A binder for this site had to cover exposed hydrophobic side chains while also satisfying the charged residues and backbone groups around them, which give up their hydrogen bonds to water when buried. The target was the 52 kDa repressor of the inhibitor of the protein kinase from Trachymyrmex, possibly a single domain of it, and the binder was a nanobody. All structures and binding effects here were model predictions, and experiments might show something different.

Target sequence: MSKGGFSCVMCKNISGRNAGIKFFRFPKDPEMSKLWLKSCNRMIDRTTEELYKNYRICSDHFNENMYLNDLKTRLLPAAIPNAT

Starting nanobody: QWQLVESGGGLVQAGGSLRLSCTASGFTVSSNVIGWYRQTAGNEREWVAFILSDGRTRYADSVKGRFTISRDNAKNTVYLQMNSLKPEDTAVYYCAAHEEGDEPNTVDFTSYWGQGTPVTVSS

Modelled complex:
């Protein structure tokens, strides 16, 4: 039985509960994926592929200048979440 | 084949200015996200500025107010005007073109890089 969607790795936000919050997959690129992981400041023992498939970081963790659009649905190529 | 060629790097005194150029071939700069990046020895390449396909711009906090990204579509060229240069701006500067993937909610781009143009700012 599904209880919702997916959750943010860096906070308690869950998809579908606040329409203003967007969720982004970890990058497929291993070097970028490592940078996102470093920002999480916690040990997550997963491969780059597992991170991409199963883990997300929500829009609350990115500076406003990291977005391609005002709706915060697209990130810049170099976007990295703020460190915790 | 997508290619990018940077030019305009060199040695400049602190407080001075330089304009970098990035000329594209094989694709149109106005149809893509174009970025300037810089890298110092032993460090990760960091973004500096982006110009979006719609012409809007983004700047890293460290360069905001001093650097301006622009493009000339007729020349298929993107520029980085660097003013009020500081020694910490010393780096190899790279131009990149980023082709968006189809999947929303990802940071997945196909990226094409120039060779880099070195900039040295002396005190």
């Amino acid at each position: 039985m599904s209880k919702g969607g997916f959750s943010c790795v860096m906070c308690k936000n869950i998809s579908g509960r606040n329409a203003g919050i967007k969720f982004f997959r970890f990058p497929k690129d291993p070097e970028m994926s490592k940078l996102w992981l470093k920002s999480c400041n916690r040990m997550i023992d997963r491969t780059t592929e597992e991170l991409y498939k199963n883990y997300r970081i929500c829009s609350d963790h990115f500076n406003e200048n990291m977005y391609l659009n005002d709706l915060k649905t697209r990130l810049l190529p170099a976007a990295i979440p703020n460190a915790t | 084949q997508w290619q990018l060629v940077e030019s305009g790097g060199g040695l400049v005194q602190a407080g001075g200015s330089l304009r970098l150029s990035c000329t594209a071939s094989g694709f149109t700069v106005s149809s893509n996200v174009i970025g300037w990046y810089r890298q110092t020895a032993g460090n990760e390449r960091e973004w500096v500025a982006f110009i979006l396909s719609d012409g809007r711009t983004r700047y890293a906090d460290s360069v905001k107010g001093r650097f301006t990204i622009s493009r000339d579509n007729a020349k298929n060229t993107v520029y980085l005007q660097m003013n009020s240069l500081k020694p910490e701006d010393t780096a190899v500067y790279y131009c990149a073109a980023h082709e968006e993937g189809d999947e929303p909610n990802t940071v997945d781009f196909t990226s094409y890089w120039g060779q880099g143009t070195p900039v040295t700012v002396s005190s």

Numbering runs sequentially along each chain, without an antibody scheme. At the start, the binder's Val33, Trp47, Phe50, Leu52, His98 and Phe109 gathered around a hydrophobic patch formed by target Leu68, Leu76, Pro77 and Ala78. Binder Arg56 and Glu100 made salt bridges with target Asp70 and Arg74, respectively, and the long CDR3 loop also reached target Phe24, Arg25 and Lys28.

Trial 1, Arg56Gln+Thr106Gln+Phe109Leu, was predicted to impair binding severely relative to the starting design. The variant could not be placed reliably on the target, so only the old contacts offered clues. It gave up the charge that paired with target Asp70, the threonine lying against Arg25 and the aromatic ring on Pro77, any of which could have mattered.

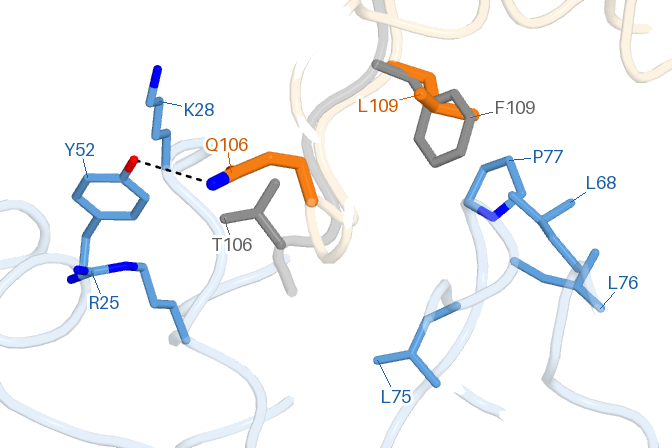
Phe109Leu and Thr106Gln near target Arg25, Leu76 and Pro77, with old side chains in gray, new ones in orange and target residues in blue. Throughout, dashed lines are the polar contacts of just the one model drawn; only those that persist from model to model count as bonds in the text.

In trial 2, Arg56Lys+Val107Pro, predicted affinity increased, making this the best design so far. Lys56 only grazed target Asp70 and lacked arginine's hydrogen bond to the Leu68 backbone. Pro107 kept valine's contacts with target Trp36 and Leu75 and exchanged Pro77 for Pro27. Nearby, binder Thr106 gained hydrogen bonds to the backbone of target Arg25 and Phe26, while binder Asp108 let go of Lys28. Proline restricts backbone rotation and may have held the loop in a suitable shape, although its effect was not separated from the lysine's.

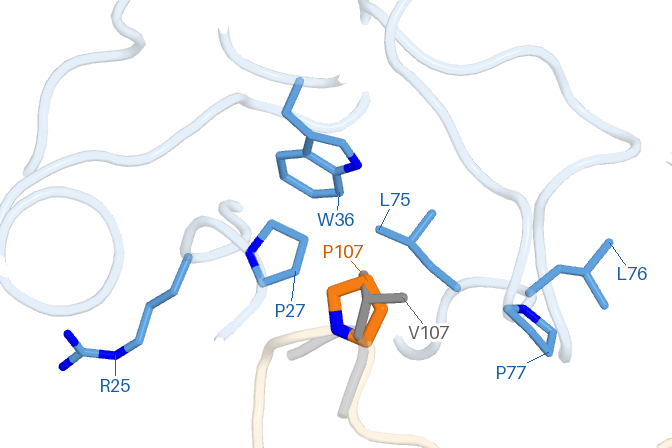
Val107Pro among target Pro27, Trp36, Leu75 and Pro77.

Trial 3 introduced Val33Met+Arg58Phe, and the predicted effect was strongly negative. No dependable binding arrangement emerged. Val33 had touched target Pro77, while Arg58 had rested against Asn65 and Leu76 and hydrogen-bonded to the Tyr67 backbone. A phenylalanine side chain cannot donate that bond, and the longer methionine may have fitted poorly.

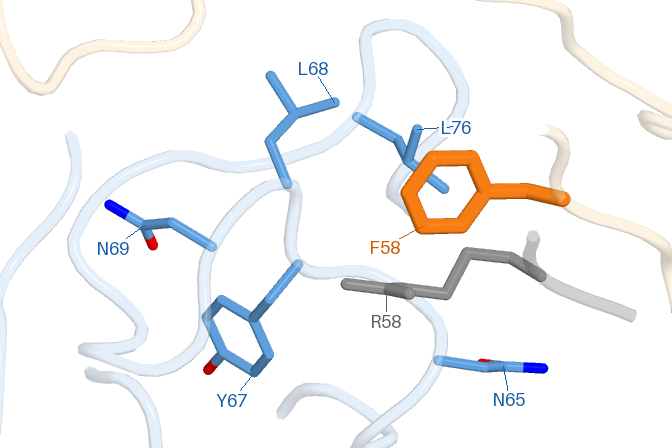
Arg58Phe beside target Asn65, Tyr67 and Leu76.

Leu52Phe+Thr106Trp, in trial 4, was predicted to diminish binding greatly, and the binder's position became uncertain. Leu52 had covered target Leu68, and Thr106 had sat against Arg25 and Tyr52 while bonding to the target backbone. Both replacements added bulk, and tryptophan also removed a hydroxyl, so crowding and lost hydrogen bonding were plausible causes.

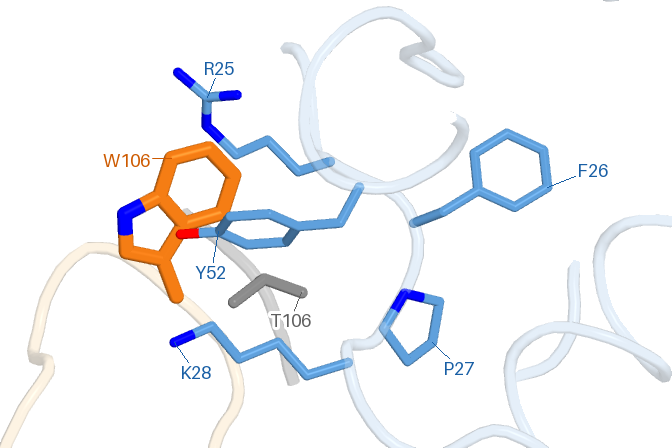
Thr106Trp near target Arg25, Phe26 and Tyr52, with the variant overlaid on the earlier design's pose.

With His98Tyr+Phe109Tyr in trial 5, predicted affinity decreased. Both new rings stayed on target Pro77. Tyr109 gained a hydrogen bond to the backbone of target Leu75 but lost contact with Leu76, and binder Thr106 lost its bonds to the Arg25 and Phe26 backbone. A new hydrogen bond need not be a net gain when other interactions disappear with it.

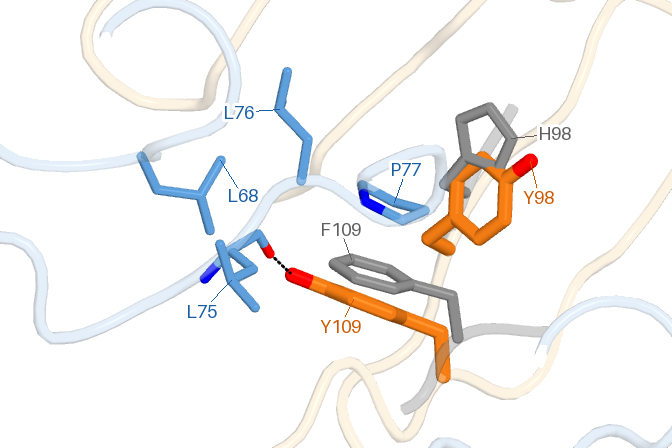
His98Tyr and Phe109Tyr around target Leu75, Leu76 and Pro77.

Trial 6, Glu100Met+Phe109Met, was predicted to impair binding severely and yielded no trustworthy placement. Methionine could reproduce neither the salt bridge from Glu100 to target Arg74 nor the flat face that Phe109 presented to Leu76 and Pro77. Hydrophobicity alone apparently did not make up for charge and shape.

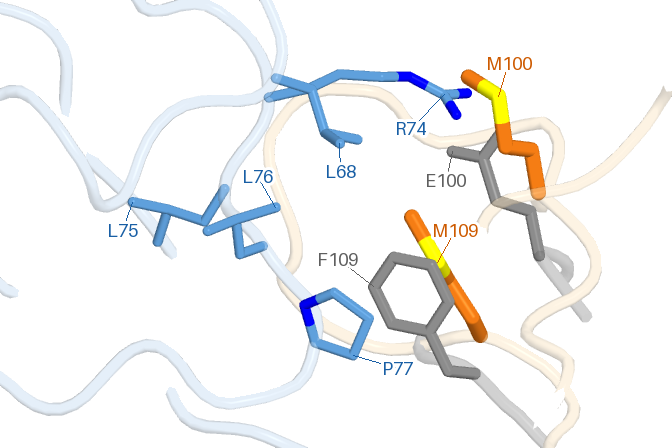
Glu100Met and Phe109Met near target Arg74, Leu76 and Pro77.

Trial 7, His98Phe+Asn105Tyr, was predicted to boost binding greatly and became the best design so far. Phe98 met target Pro77 as histidine had, but with a less polar ring. Tyr105 retained the main-chain hydrogen bond to target Arg25, added another to Thr73, and lay against Lys22, Phe24 and Thr73. Elsewhere, binder Val33 reached target Leu68 and Arg58 bonded to the Asn65 backbone. Against this, binder Trp47 and Tyr59 parted from target Asn65, Glu103 lost its bond to Tyr52, and Glu44 approached the like-charged Glu31. The broad packing of the tyrosine was an attractive explanation, but Phe98 may have shared the credit.

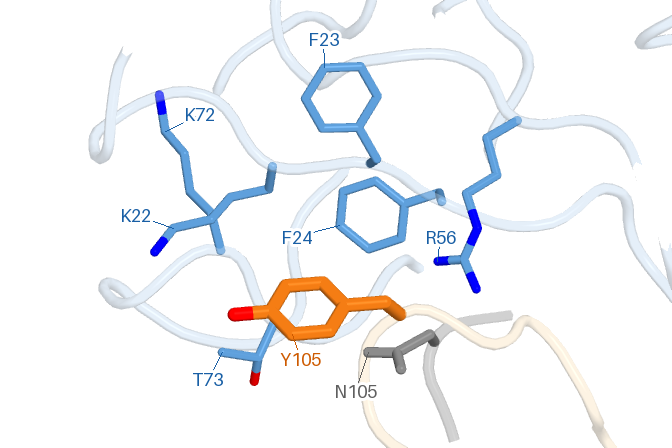
Asn105Tyr beside target Lys22, Phe24 and Thr73.

For Phe50Asp+Glu100Ala+Asp102Ser in trial 8, the predicted effect was strongly negative. Phe50 had spanned target Leu76, Pro77 and Ala78, whereas Asp50 scarcely reached Ala78. Ala100 lost the salt bridge to target Arg74, though Ser102 preserved its backbone bond to that residue. Binder Val33 and Leu52 also left target Leu68. Putting a carboxylate beside a hydrophobic patch and removing one beside an arginine probably both carried a cost.

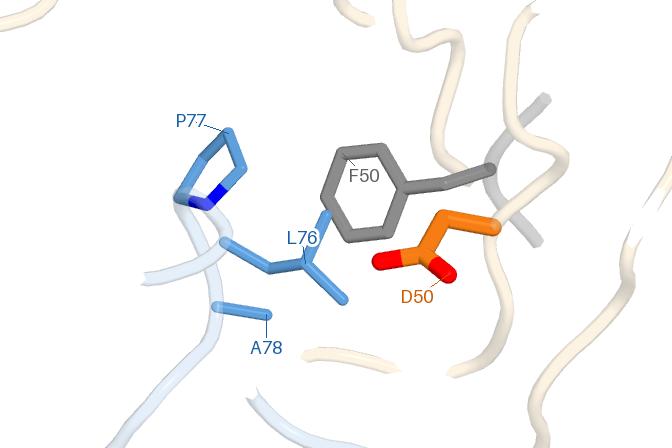
Phe50Asp facing target Leu76, Pro77 and Ala78.

Trial 9 made Asp102Phe+Tyr105Arg, and predicted affinity decreased sharply. Arg105 still lay along target Lys22 and Phe24 and bonded to Arg25, but it lost Thr73. Phe102 found no lasting partner, and the backbone at binder positions 101 and 102 no longer held target Arg74. Added positive charge near target Lys22 may have been unfavorable, as may a change in loop shape.

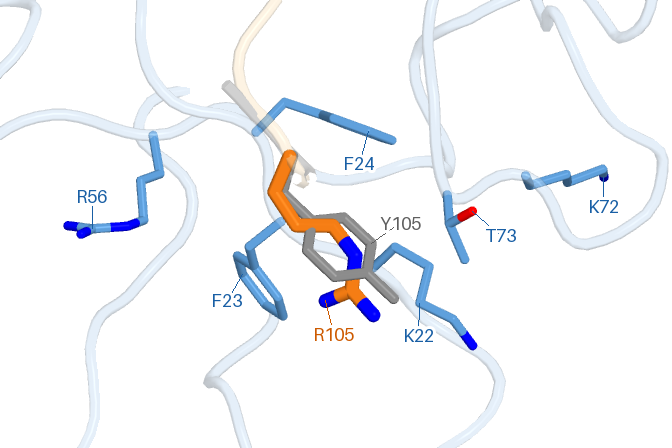
Tyr105Arg near target Lys22, Phe24, Lys72 and Thr73.

In trial 10, Pro104Asp+Tyr105Ser was predicted to diminish binding greatly. Position 104 only brushed target Thr73 and Arg74, before and after. Ser105 kept the main-chain bond to target Arg25 but none of tyrosine's other contacts, and the binder's backbone bonds to Arg74 again vanished. Serine was probably too small to cover this surface, and removing the proline may have loosened the loop.

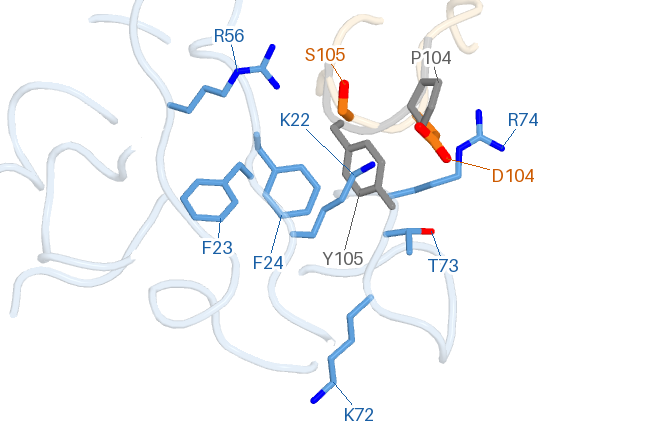
Pro104Asp and Tyr105Ser near target Phe24, Thr73 and Arg74.

Tyr105Val+Phe109Trp followed in trial 11, with a strongly negative predicted effect. Val105 retained only a glancing contact with target Arg25. Trp109 stayed on target Leu68 and Pro77 but lost Leu76, so the larger ring brought no new partner. Hydrogen bonds from binder Arg58 to target Asn65 and from Gly101 to Arg74 also disappeared. Short, branched valine seemed a poor substitute for a broad ring.

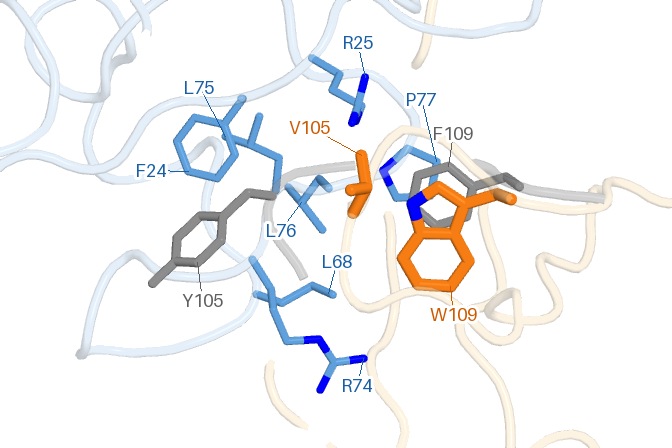
Tyr105Val and Phe109Trp with target Phe24, Arg25, Leu68 and Pro77.

Trial 12, Tyr105Asn+Pro107Val, restored two starting residues, and predicted affinity decreased steeply. Asn105 held only the main-chain bond to target Arg25. Val107 kept target Pro27 and Trp36 and picked up Leu75, but lost the Arg25 contact and Lys28 backbone bond that proline had by then acquired. Binder Asp108 traded a salt bridge with target Lys28 for a bond to its backbone. Since Lys56 and Phe98 remained, the result indicated that Tyr105, Pro107 or both contributed substantially.

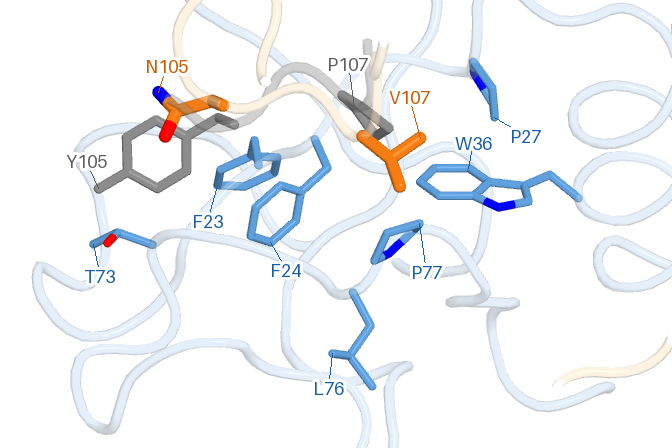
Tyr105Asn and Pro107Val near target Phe24, Pro27, Trp36 and Thr73.

Val33Leu+Ser53Thr+Asp102Pro, in trial 13, was predicted to improve binding and was carried forward as the best design so far. Leu33 touched target Leu68 and Pro77 just as valine had, position 53 remained without a stable target contact, and Pro102 kept the backbone bond to target Arg74. Binder Trp47 gained contact with target Met66. These similar contacts did little to explain the gain, though leucine may have filled space better or proline may have stiffened the loop.

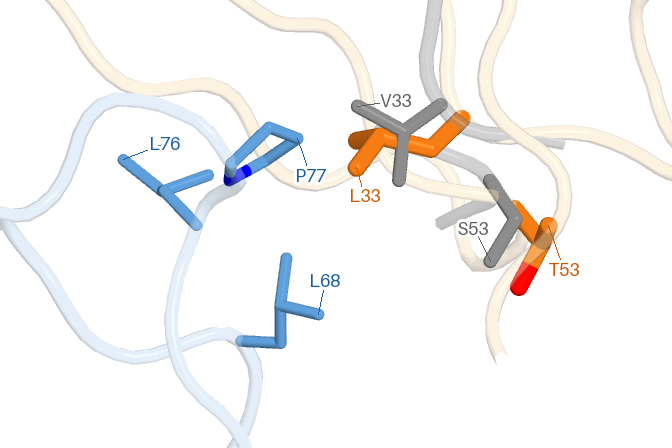
Val33Leu and Ser53Thr shown with target Leu68, Leu76 and Pro77.

Trial 14 combined Glu100Val+Tyr105Ser+Phe109Asp and was predicted to impair binding severely. The complex could not be modelled with confidence. The substitutions removed the charge facing target Arg74, the ring on Lys22, Phe24 and Thr73, and the ring on Leu76 and Pro77, leaving several possible causes.

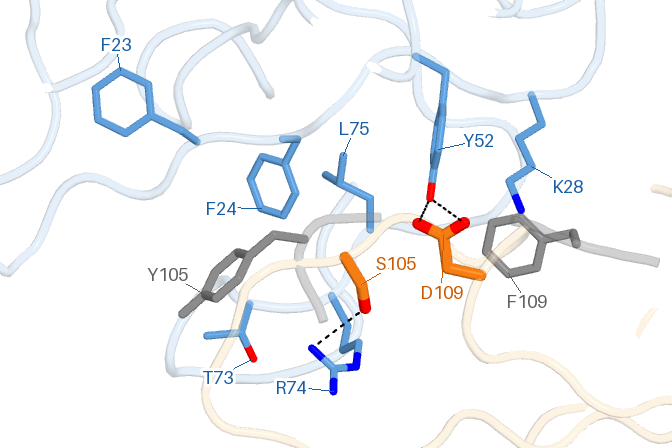
Tyr105Ser and Phe109Asp with target Phe24, Thr73, Arg74 and Leu75.

In trial 15, Glu100Val+Phe109Asp, the predicted effect was strongly negative, again without a reliable placement. Tyr105 was present this time, so the other two substitutions were sufficient for a large predicted loss. The likely reasons were the missing salt bridge to target Arg74 and a charged group where Leu76 and Pro77 had met a nonpolar ring.

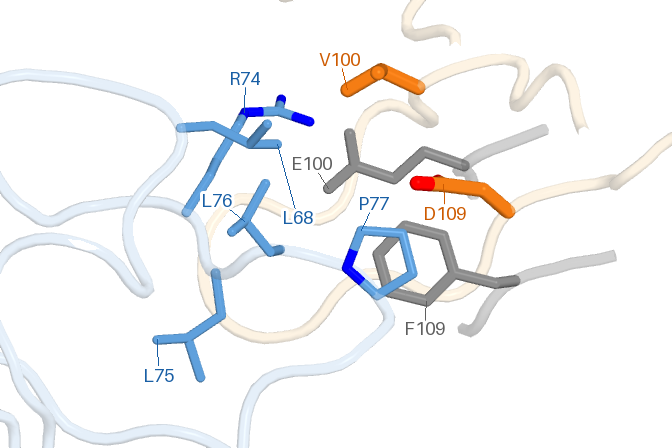
Glu100Val and Phe109Asp near target Arg74, Leu76 and Pro77.

Trial 16, Glu103Gln+Pro104Gly, was predicted to diminish binding greatly. Glu103 had only skimmed target Arg74, and Pro104 had skimmed Thr73 and Arg74. Afterward, Gln103 lightly touched target Arg25 and Tyr52, and Gly104 had no consistent partner. The binder shifted, its Gly101 and Pro102 released target Arg74, and Tyr105 lost Lys22 while gaining Leu68. Residues with little direct contact may still position their neighbors, and flexible glycine could have undone that support.

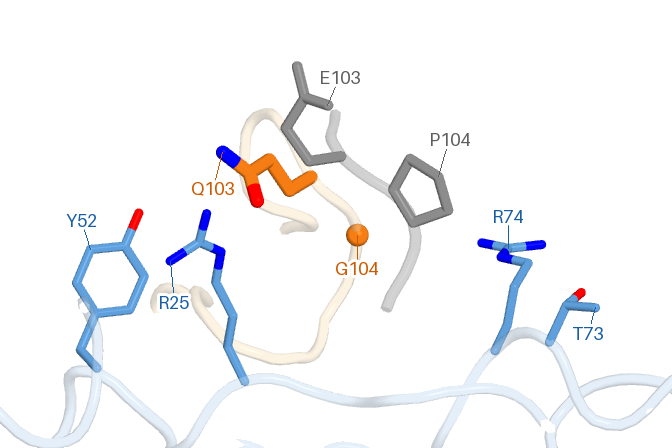
Glu103Gln and Pro104Gly near target Arg25, Tyr52, Thr73 and Arg74.

With Leu52Ile+Glu100Asp+Gly101Lys in trial 17, predicted affinity decreased. Ile52 still met target Leu68, and Lys101 kept the backbone bond to Arg74. The shorter Asp100 preserved the salt bridge but no longer packed against that arginine. Binder Pro102 lost its bond to target Arg74, and contacts around binder positions 106 to 108 rearranged. Keeping the same kinds of interaction apparently did not ensure an equally good fit.

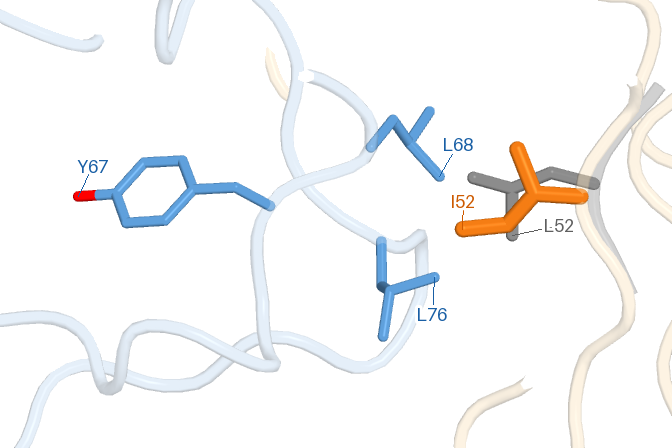
Leu52Ile beside target Tyr67, Leu68 and Leu76.

Phe50Asn+Tyr105Arg, in trial 18, was predicted to impair binding severely. Asn50 lost target Pro77 and hardly reached Leu76 and Ala78, while Arg105 retained none of tyrosine's contacts. The binder moved and lost its backbone bonds to target Arg74. New contacts, including a hydrogen bond from binder Tyr37 to the backbone of target Ala78, apparently could not compensate for the missing rings.

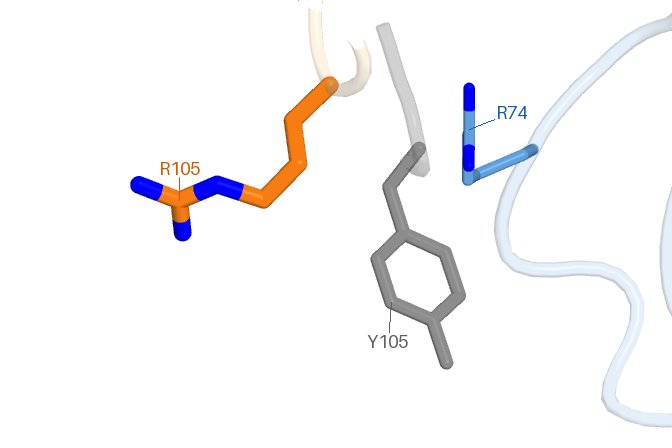
Tyr105Arg with target Arg74, the earlier binder overlaid on the variant's pose.

The best design overall came from trial 13 and carried Val33Leu+Ser53Thr+Arg56Lys+His98Phe+Asp102Pro+Asn105Tyr+Val107Pro. Its predicted binding was far better than that of the starting nanobody, and its interface was modelled with confidence.

Final sequence: QWQLVESGGGLVQAGGSLRLSCTASGFTVSSNLIGWYRQTAGNEREWVAFILTDGKTRYADSVKGRFTISRDNAKNTVYLQMNSLKPEDTAVYYCAAFEEGPEPYTPDFTSYWGQGTPVTVSS

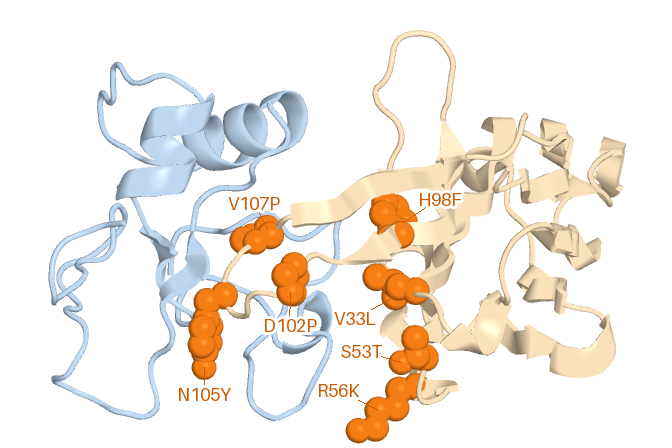
The whole final complex, with the target in pale blue, the binder in pale orange and side chains that differ from the start as orange spheres.

The predictions favored a well-fitted nonpolar cover for target Leu68 and Leu76 to Ala78, supplied by binder Leu33, Trp47, Phe50, Leu52, Phe98 and Phe109. Around it they favored complementary polar groups: in the final model, binder Glu100 paired with target Arg74, Lys56 with Asp70 and Asp108 with Lys28, while Arg58 bonded to the Tyr67 backbone. In CDR3 they favored Tyr105 against target Lys22, Phe24 and Thr73, a small Thr106 against Arg25 and Tyr52, and prolines at 102, 104 and 107, which may have shaped the loop for backbone hydrogen bonding.

The predictions disfavored variants with small polar residues at binder position 50, uncharged residues at 100, any tested replacement of Tyr105 or Phe109, or glycine or aspartate in place of Pro104. Variants with bulky rings at 52, 58 or 106 also fared poorly. Because substitutions always came in groups, these preferences were better supported as combinations than as rules for single residues.